User: The target is Clan AA aspartic protease: MRTLITGKVVDFVPTFGAHMDGKCLILNEEGDFEITVDTGFNGGIAIPLEMMDKMDMEFFGYDTFTLATGDIVELPMFMGKVILDDYESKTWFIPGDSLLGMSFLSTVGSILCFDFENETVELRR

The starting nanobody, numbered sequentially along its chain, is: QVQLQESGGGLVQPGGSLRLSCAASGFTFSKSFMGWVRQAPGEGREWVSAITPYKGKAYYADSVKGRFTIARDNVKNTLYLLMDSLKSDDTAVYYCARYGSYTSDPEYSRRYWGQGTQVTVSS

In silico complex, binder last:
């Protein structure tokens, strides 16, 4: 069992640091912005269009998503690269608030550990 | 209120060209992922092209690559589709679309498209 990435819990919100290298999203403990683990989001990764526009991505079409409000929306789908530790993954991106979804996290790791006492979150393999 | 108004369609001979325009209002055009979709009679909607808001990255369906060019003017809030080397298979109603984001704000989460403009390629 090996820790792939460590993040922070801030006001009960588990986050990882993130930044772009012009080709892909890099997840780390610190970064230029924070990306939130959302256990209610079953997709890959959501990030703002401004950040996606900086990445090297392939547009792959559209799919439908159900928002927490119950609204059904059609969103553009992109395939992009994510790096965490020395692990590299291709995954689906959609424009939105900065979220890590359960489909992505479960593909990359086996255990998502929240330590509220130490205010950390870890993705382990 | 989101409004999208397409124009520039018409009848053209094979090998001809058309330029479609889409006037946009009621949302922040410069921050929106925009595109064109088309629907031929008796068929479903087909994605044609899309363009990102900040870097202006353009994407095309394989069926139109090399023949169509998407462009945006963030000052005039206008989306364009320049169609060259038109074929009979390009006959369809073309819709300008604004695509949403995964967010709880309904202003930005919902997809909208306009009334459409007819393109007919016929000898």
């Amino acid at each position: 069992m090996r820790t792939l990435i460590t993040g922070k819990v801030v006001d009960f919100v588990p986050t990882f640091g993130a930044h772009m290298d012009g080709k892909c999203l890099i997840l780390n403990e610190e970064g230029d912005f924070e990306i939130t683990v959302d256990t209610g989001f079953n997709g890959g990764i959501a990030i703002p269009l401004e950040m996606m526009d900086k990445m090297d991505m392939e547009f792959f079409g559209y799919d439908t998503f159900t928002l927490a409000t119950g609204d059904i929306v059609e969103l553009p789908m992109f395939m992009g690269k994510v790096i965490l530790d020395d692990y590299e993954s291709k995954t689906w991106f959609i424009p939105g608030d900065s979220l890590l979804g359960m489909s992505f996290l479960s593909t990359v790791g086996s255990i998502l550990c929240f330590d509220f006492e130490n205010e950390t979150v870890e993705l382990r393999r | 209120q989101v409004q999208l108004q397409e124009s520039g369609g018409g009848l053209v001979q094979p090998g001809g060209s058309l330029r479609l325009s889409c006037a946009a209002s009621g949302f922040t055009f410069s921050k929106s992922f925009m595109g064109w979709v088309r629907q031929a009679p008796g068929e479903g909607r087909e994605w044609v092209s899309a363009i990102t808001p900040y870097k202006g990255k353009a994407y095309y369906a394989d069926s139109v690559k090399g023949r169509f060019t998407i462009a945006r003017d963030n000052v005039k809030n206008t989306l364009y589709l320049l169609m060259d080397s038109l074929k009979s298979d390009d006959t369809a109603v073309y819709y300008c679309a604004r695509y949403g984001s995964y967010t709880s704000d309904p202003e930005y989460s919902r997809r909208y498209w306009g009334q459409g403009t007819q393109v007919t390629v016929s000898s």

Expert: Every structure and binding outcome here is computed, not measured.

User: Binder S101 rests against target P95. Does S101V bind more tightly or more loosely?

Expert: Neither; predicted binding is about the same. Valine adds target L49 and G96 to that contact without evident benefit, so S101 stays.

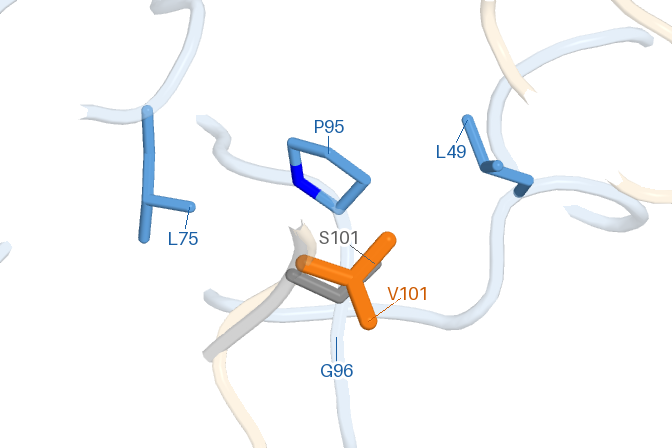
S101V by target L49, L75, P95 and G96, with the old side chain gray, the new orange and the target blue. These views use one predicted model apiece and draw its polar contacts as dashes; the description keeps to bonds found in a majority of the models.

User: Binder G100 grazes target E74, L75, P76 and P95. Would G100F make the complex more or less stable?

Expert: Far less stable, by prediction. No reliable binding arrangement emerges, possibly because the ring has no room here.

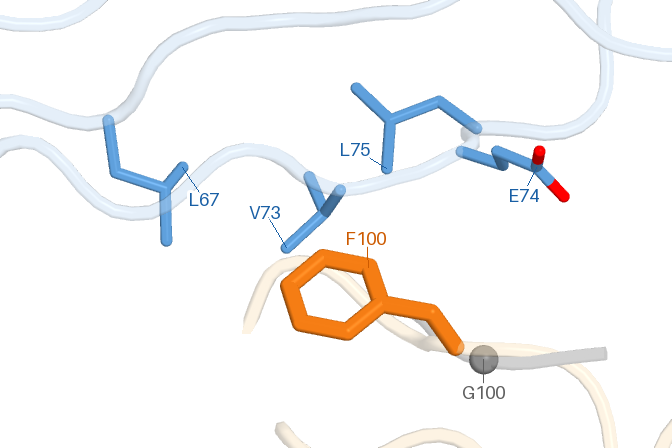
G100F by target L67, V73, E74 and L75.

User: Binder F33 touches target L49, F59, P76 and F78, while binder Y99 touches target Y62 and P76. Would F33L+Y99F leave binding unaffected?

Expert: No, predicted binding rises, making this the incumbent, the best design so far. L33 gives up only target F59, and F99 keeps both partners. A smaller side chain or the missing hydroxyl may suit this hydrophobic patch, but neither edit can be credited alone.

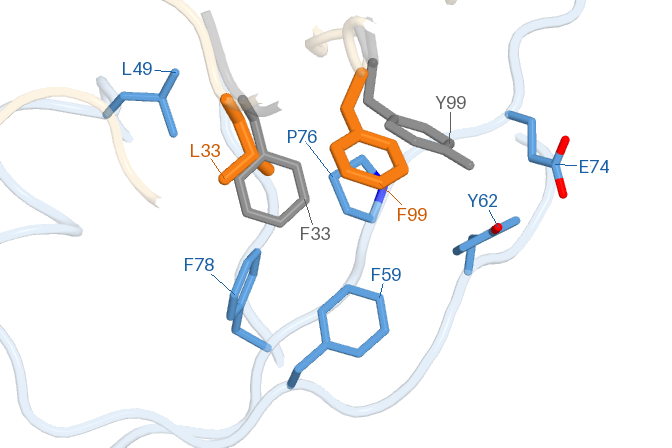
F33L+Y99F by target L49, F59, Y62, E74, P76 and F78.

User: Binder L33 sits against target L49, P76 and F78. Does L33W tighten or loosen binding?

Expert: Predicted binding is far looser than the incumbent's. The nanobody cannot be placed with confidence, suggesting that tryptophan is too bulky where leucine and phenylalanine fit.

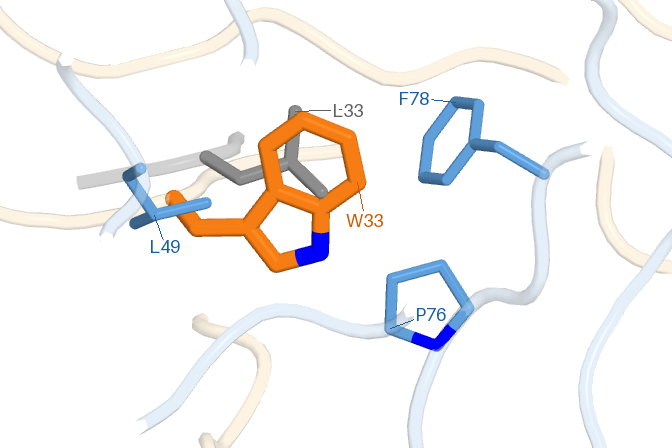
L33W by target L49, P76 and F78.

User: Binder Y54 touches target L49, E50 and D53, with a backbone hydrogen bond to D53, which binder G56 skims. What does Y54D+G56L do to stability?

Expert: The modelled complex is much less stable. L56 meets target D53, but D54 puts a negative charge near it, and binder K57 loses its hydrogen bond to D53's backbone. Repulsion and lost ring packing are plausible causes, though the edits are not separated.

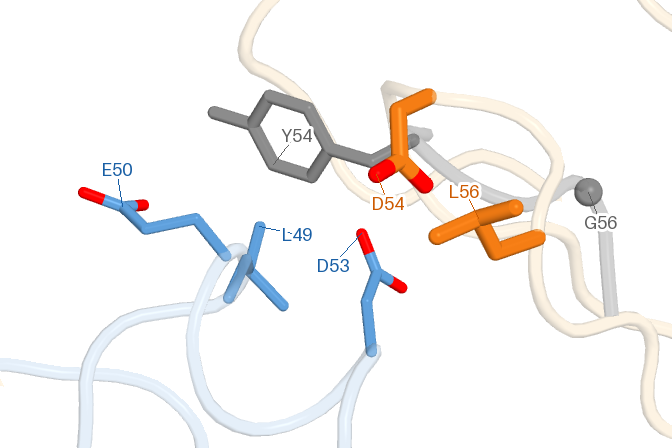
Y54D+G56L by target L49, E50 and D53.

User: Binder S109, in CDR3, only brushes target L67, V73 and L75. Is binding unchanged by S109L?

Expert: No, it is predicted to rise, and S109L joins the incumbent. Leucine settles against target V73, probably burying hydrophobic surface that serine hardly reaches. Elsewhere, binder A50 and F99 gain target F59, binder W47 trades target Y62 for G61, and binder Y102 loses target F65.

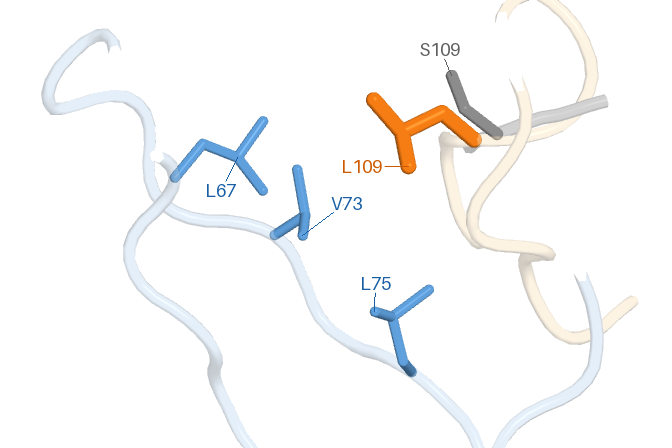
S109L by target L67, V73 and L75.

User: Binder Y59 lies against target F59 and F78, and binder F99 against target F59, Y62 and P76. Is Y59V+F99L tighter or looser?

Expert: Far looser in the prediction, with no dependable pose. Removing both rings may leave this aromatic patch poorly covered, although either edit could be responsible.

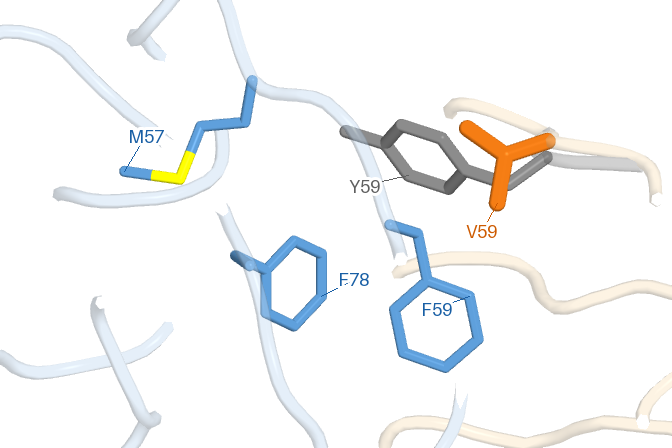
Y59V, overlaid on the incumbent's pose, by target M57, F59 and F78.

User: Binder S101 now lightly touches target L49, L75, P95 and G96. Is the complex more or less stable with S101P?

Expert: Much less stable, as modelled. Proline still grazes all but L49, so contacts explain little. Its rigid backbone may disturb neighbouring binder Y102, which makes backbone hydrogen bonds with target P95 and D97.

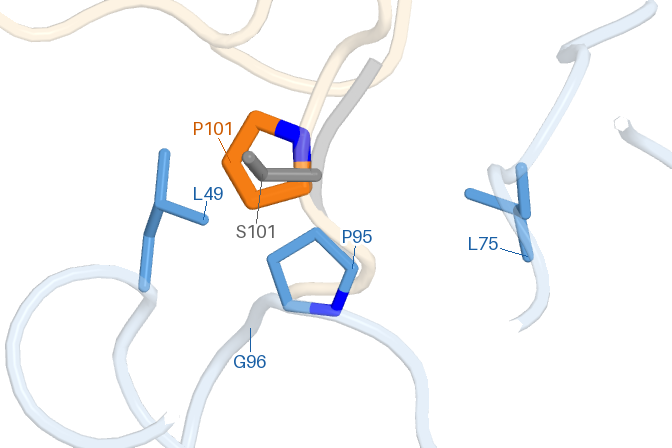
S101P by target L49, L75, P95 and G96.

User: Binder P53 leans on target L49. Is it true that P53N leaves binding unaffected?

Expert: No, predicted binding drops sharply. Asparagine merely skims target L49, E50 and D53, while binder Y54, K55 and L109 lose their packing against target L49, D53 and V73, respectively. Proline likely both shapes CDR2 and supplies a nonpolar contact.

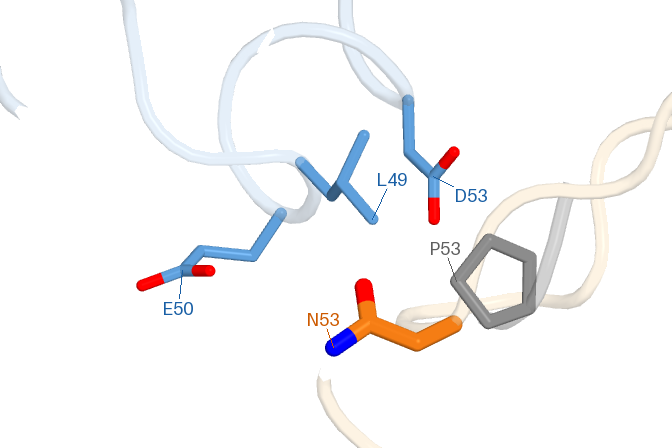
P53N by target L49, E50 and D53.

User: Binder Y54 engages target L49, E50 and D53, and binder G100 lies near target E74, L75, P76 and P95. Does Y54P+G100A bind more or less tightly?

Expert: Less tightly, by prediction. P54 holds no steady contact, A100 gains none, and target D53 loses packing from binder T52 and K55, plus K55's backbone hydrogen bond. Disrupted CDR2 contacts could explain this, but alanine may contribute.

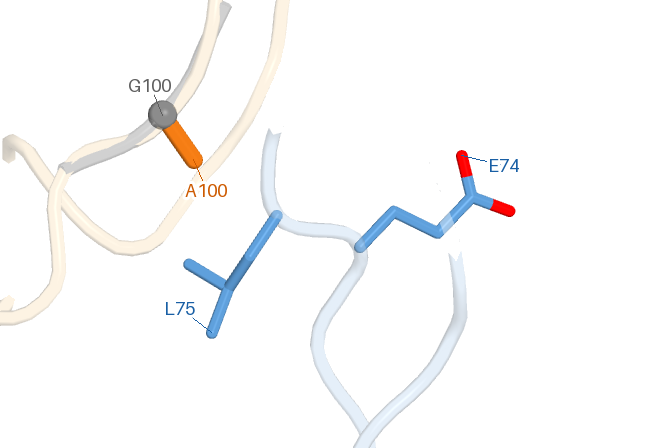
G100A by target E74 and L75.

User: Binder G100 still only grazes target E74, L75, P76 and P95. Would G100F stabilize or destabilize the present incumbent's complex?

Expert: It is predicted to destabilize it greatly. This time the ring reaches target V73 and L75, but binder L109 and Y102 lose those respective partners. Although binder W47 regains target Y62, the ring seems to displace useful packing.

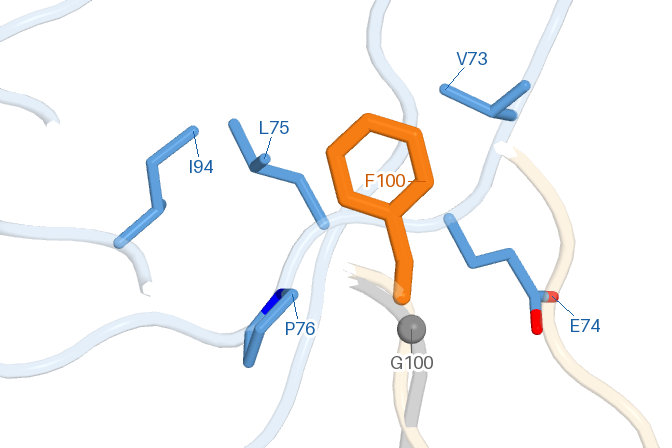
G100F by target V73, E74, L75, P76 and I94.

User: Binder S101 has only faint contact with target L49, L75, P95 and G96. Does S101G leave binding as it is?

Expert: No, computed binding drops. Glycine brushes all but L49, binder S104 gains a hydrogen bond to target D97, and binder L109 reaches target L67. Those gains do not explain a loss; a floppier loop might.

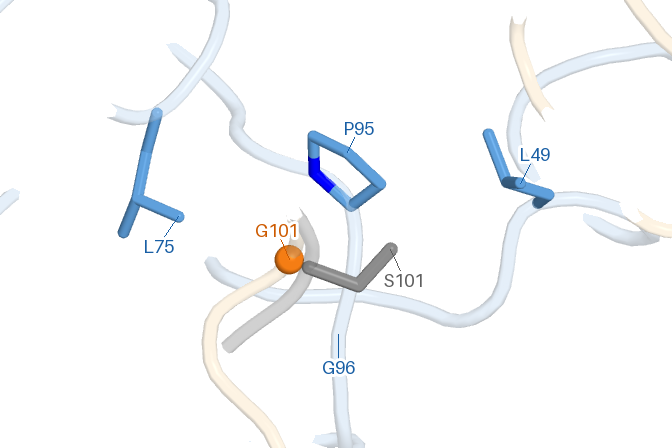
S101G by target L49, L75, P95 and G96.

User: Is binding tighter or looser with G100W, replacing the glycine beside target E74, L75, P76 and P95?

Expert: Far looser, as predicted. Tryptophan presses on target L49, L75, P76, P95 and G96, but binder L33, F99 and Y102 lose target L49, P76 and F41, respectively. Like phenylalanine, it apparently crowds its neighbours.

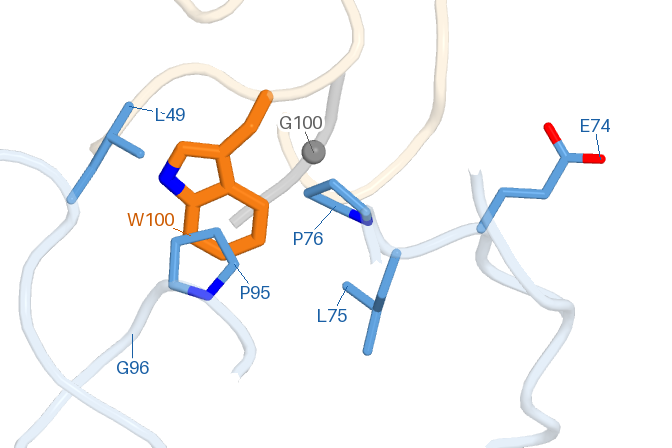
G100W by target L49, E74, L75, P76, P95 and G96.

User: Binder Y59 contacts target F59 and F78, and binder S101 skims target L49, L75, P95 and G96. How stable is the complex with Y59M+S101V?

Expert: Less stable than the incumbent's, by prediction. M59 keeps only target F78, V101 meets target L49 and P95, and binder W47 loses target G61. Since S101V alone is about neutral in the starting design, the missing tyrosine ring is the likelier cause.

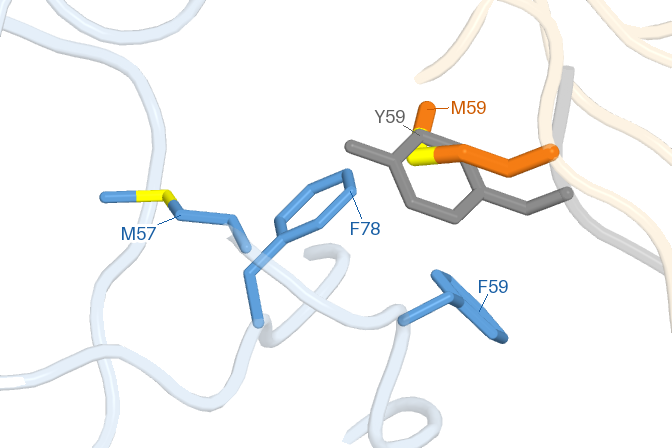
Y59M by target M57, F59 and F78.

User: Binder A50 touches target F59. Would binding be unaffected by A50V?

Expert: Yes, predicted binding is essentially unaffected. Valine touches the same residue, and its extra bulk seems to add nothing, so A50 stays.

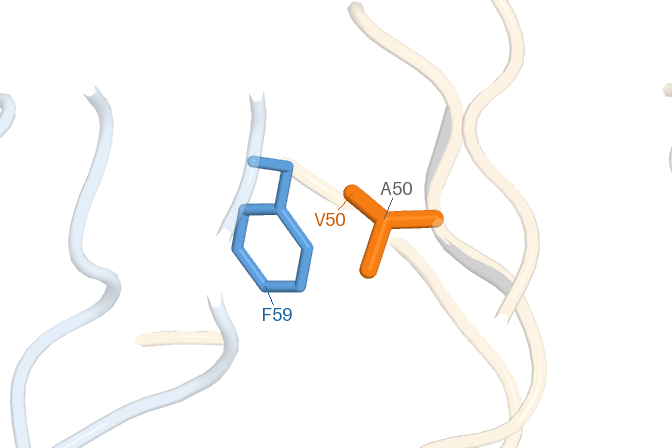
A50V by target F59.

User: Binder R111 lies against target E74 and forms a salt bridge with it. Does R111F bind more tightly or more loosely?

Expert: More tightly, by prediction, so it becomes the incumbent. F111 still contacts target E74 and adds Y62, while binder K55 gains target K54. Aromatic packing may outweigh the salt bridge, since charged groups pay a price for shedding water.

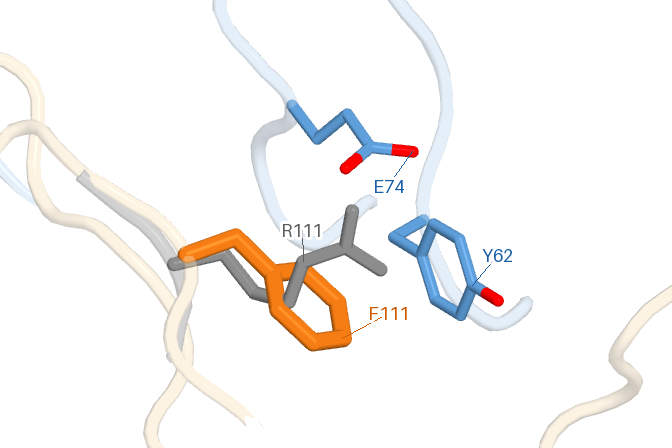
R111F by target Y62 and E74.

User: Which design is best overall?

Expert: F33L+Y99F+S109L+R111F, which has a confidently modelled interface and is predicted to bind far better than the start: QVQLQESGGGLVQPGGSLRLSCAASGFTFSKSLMGWVRQAPGEGREWVSAITPYKGKAYYADSVKGRFTIARDNVKNTLYLLMDSLKSDDTAVYYCARFGSYTSDPEYLRFYWGQGTQVTVSS

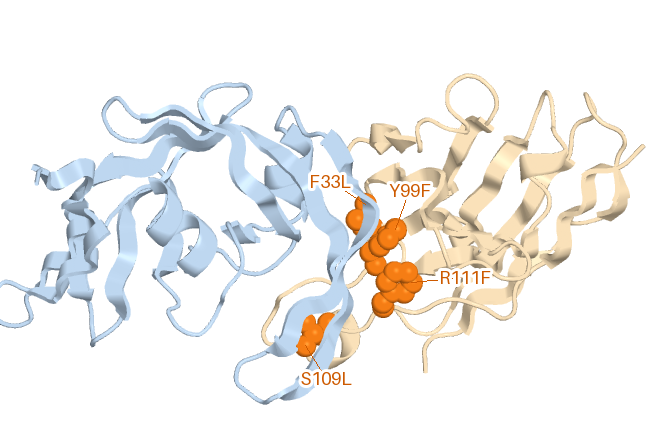
The final complex, with the target pale blue, the binder pale orange and the side chains of F33L+Y99F+S109L+R111F as orange spheres.

User: What does this target want from a binder?

Expert: The predictions favor hydrophobic side chains sized to fit. Binder L33, W47, Y59 and F99 cover the target patch of L49, F59, Y62, P76 and F78, with rings apparently preferred at binder 59 and perhaps 99. Leucine at binder 109 and phenylalanine at 111 extend the packing over target V73 and Y62.

The favored designs also keep binder P53 and Y54 against target L49, with CDR2 hydrogen bonds to target D53. Binder Y102, never edited, lies among target F41, L67, L75, I94 and L99.

The predictions argue against tryptophan at binder 33, large rings in place of G100, proline or glycine at 101, asparagine at 53 and, less certainly, negative charge beside target D53. Extra contacts seem not to help when they crowd out the central packing.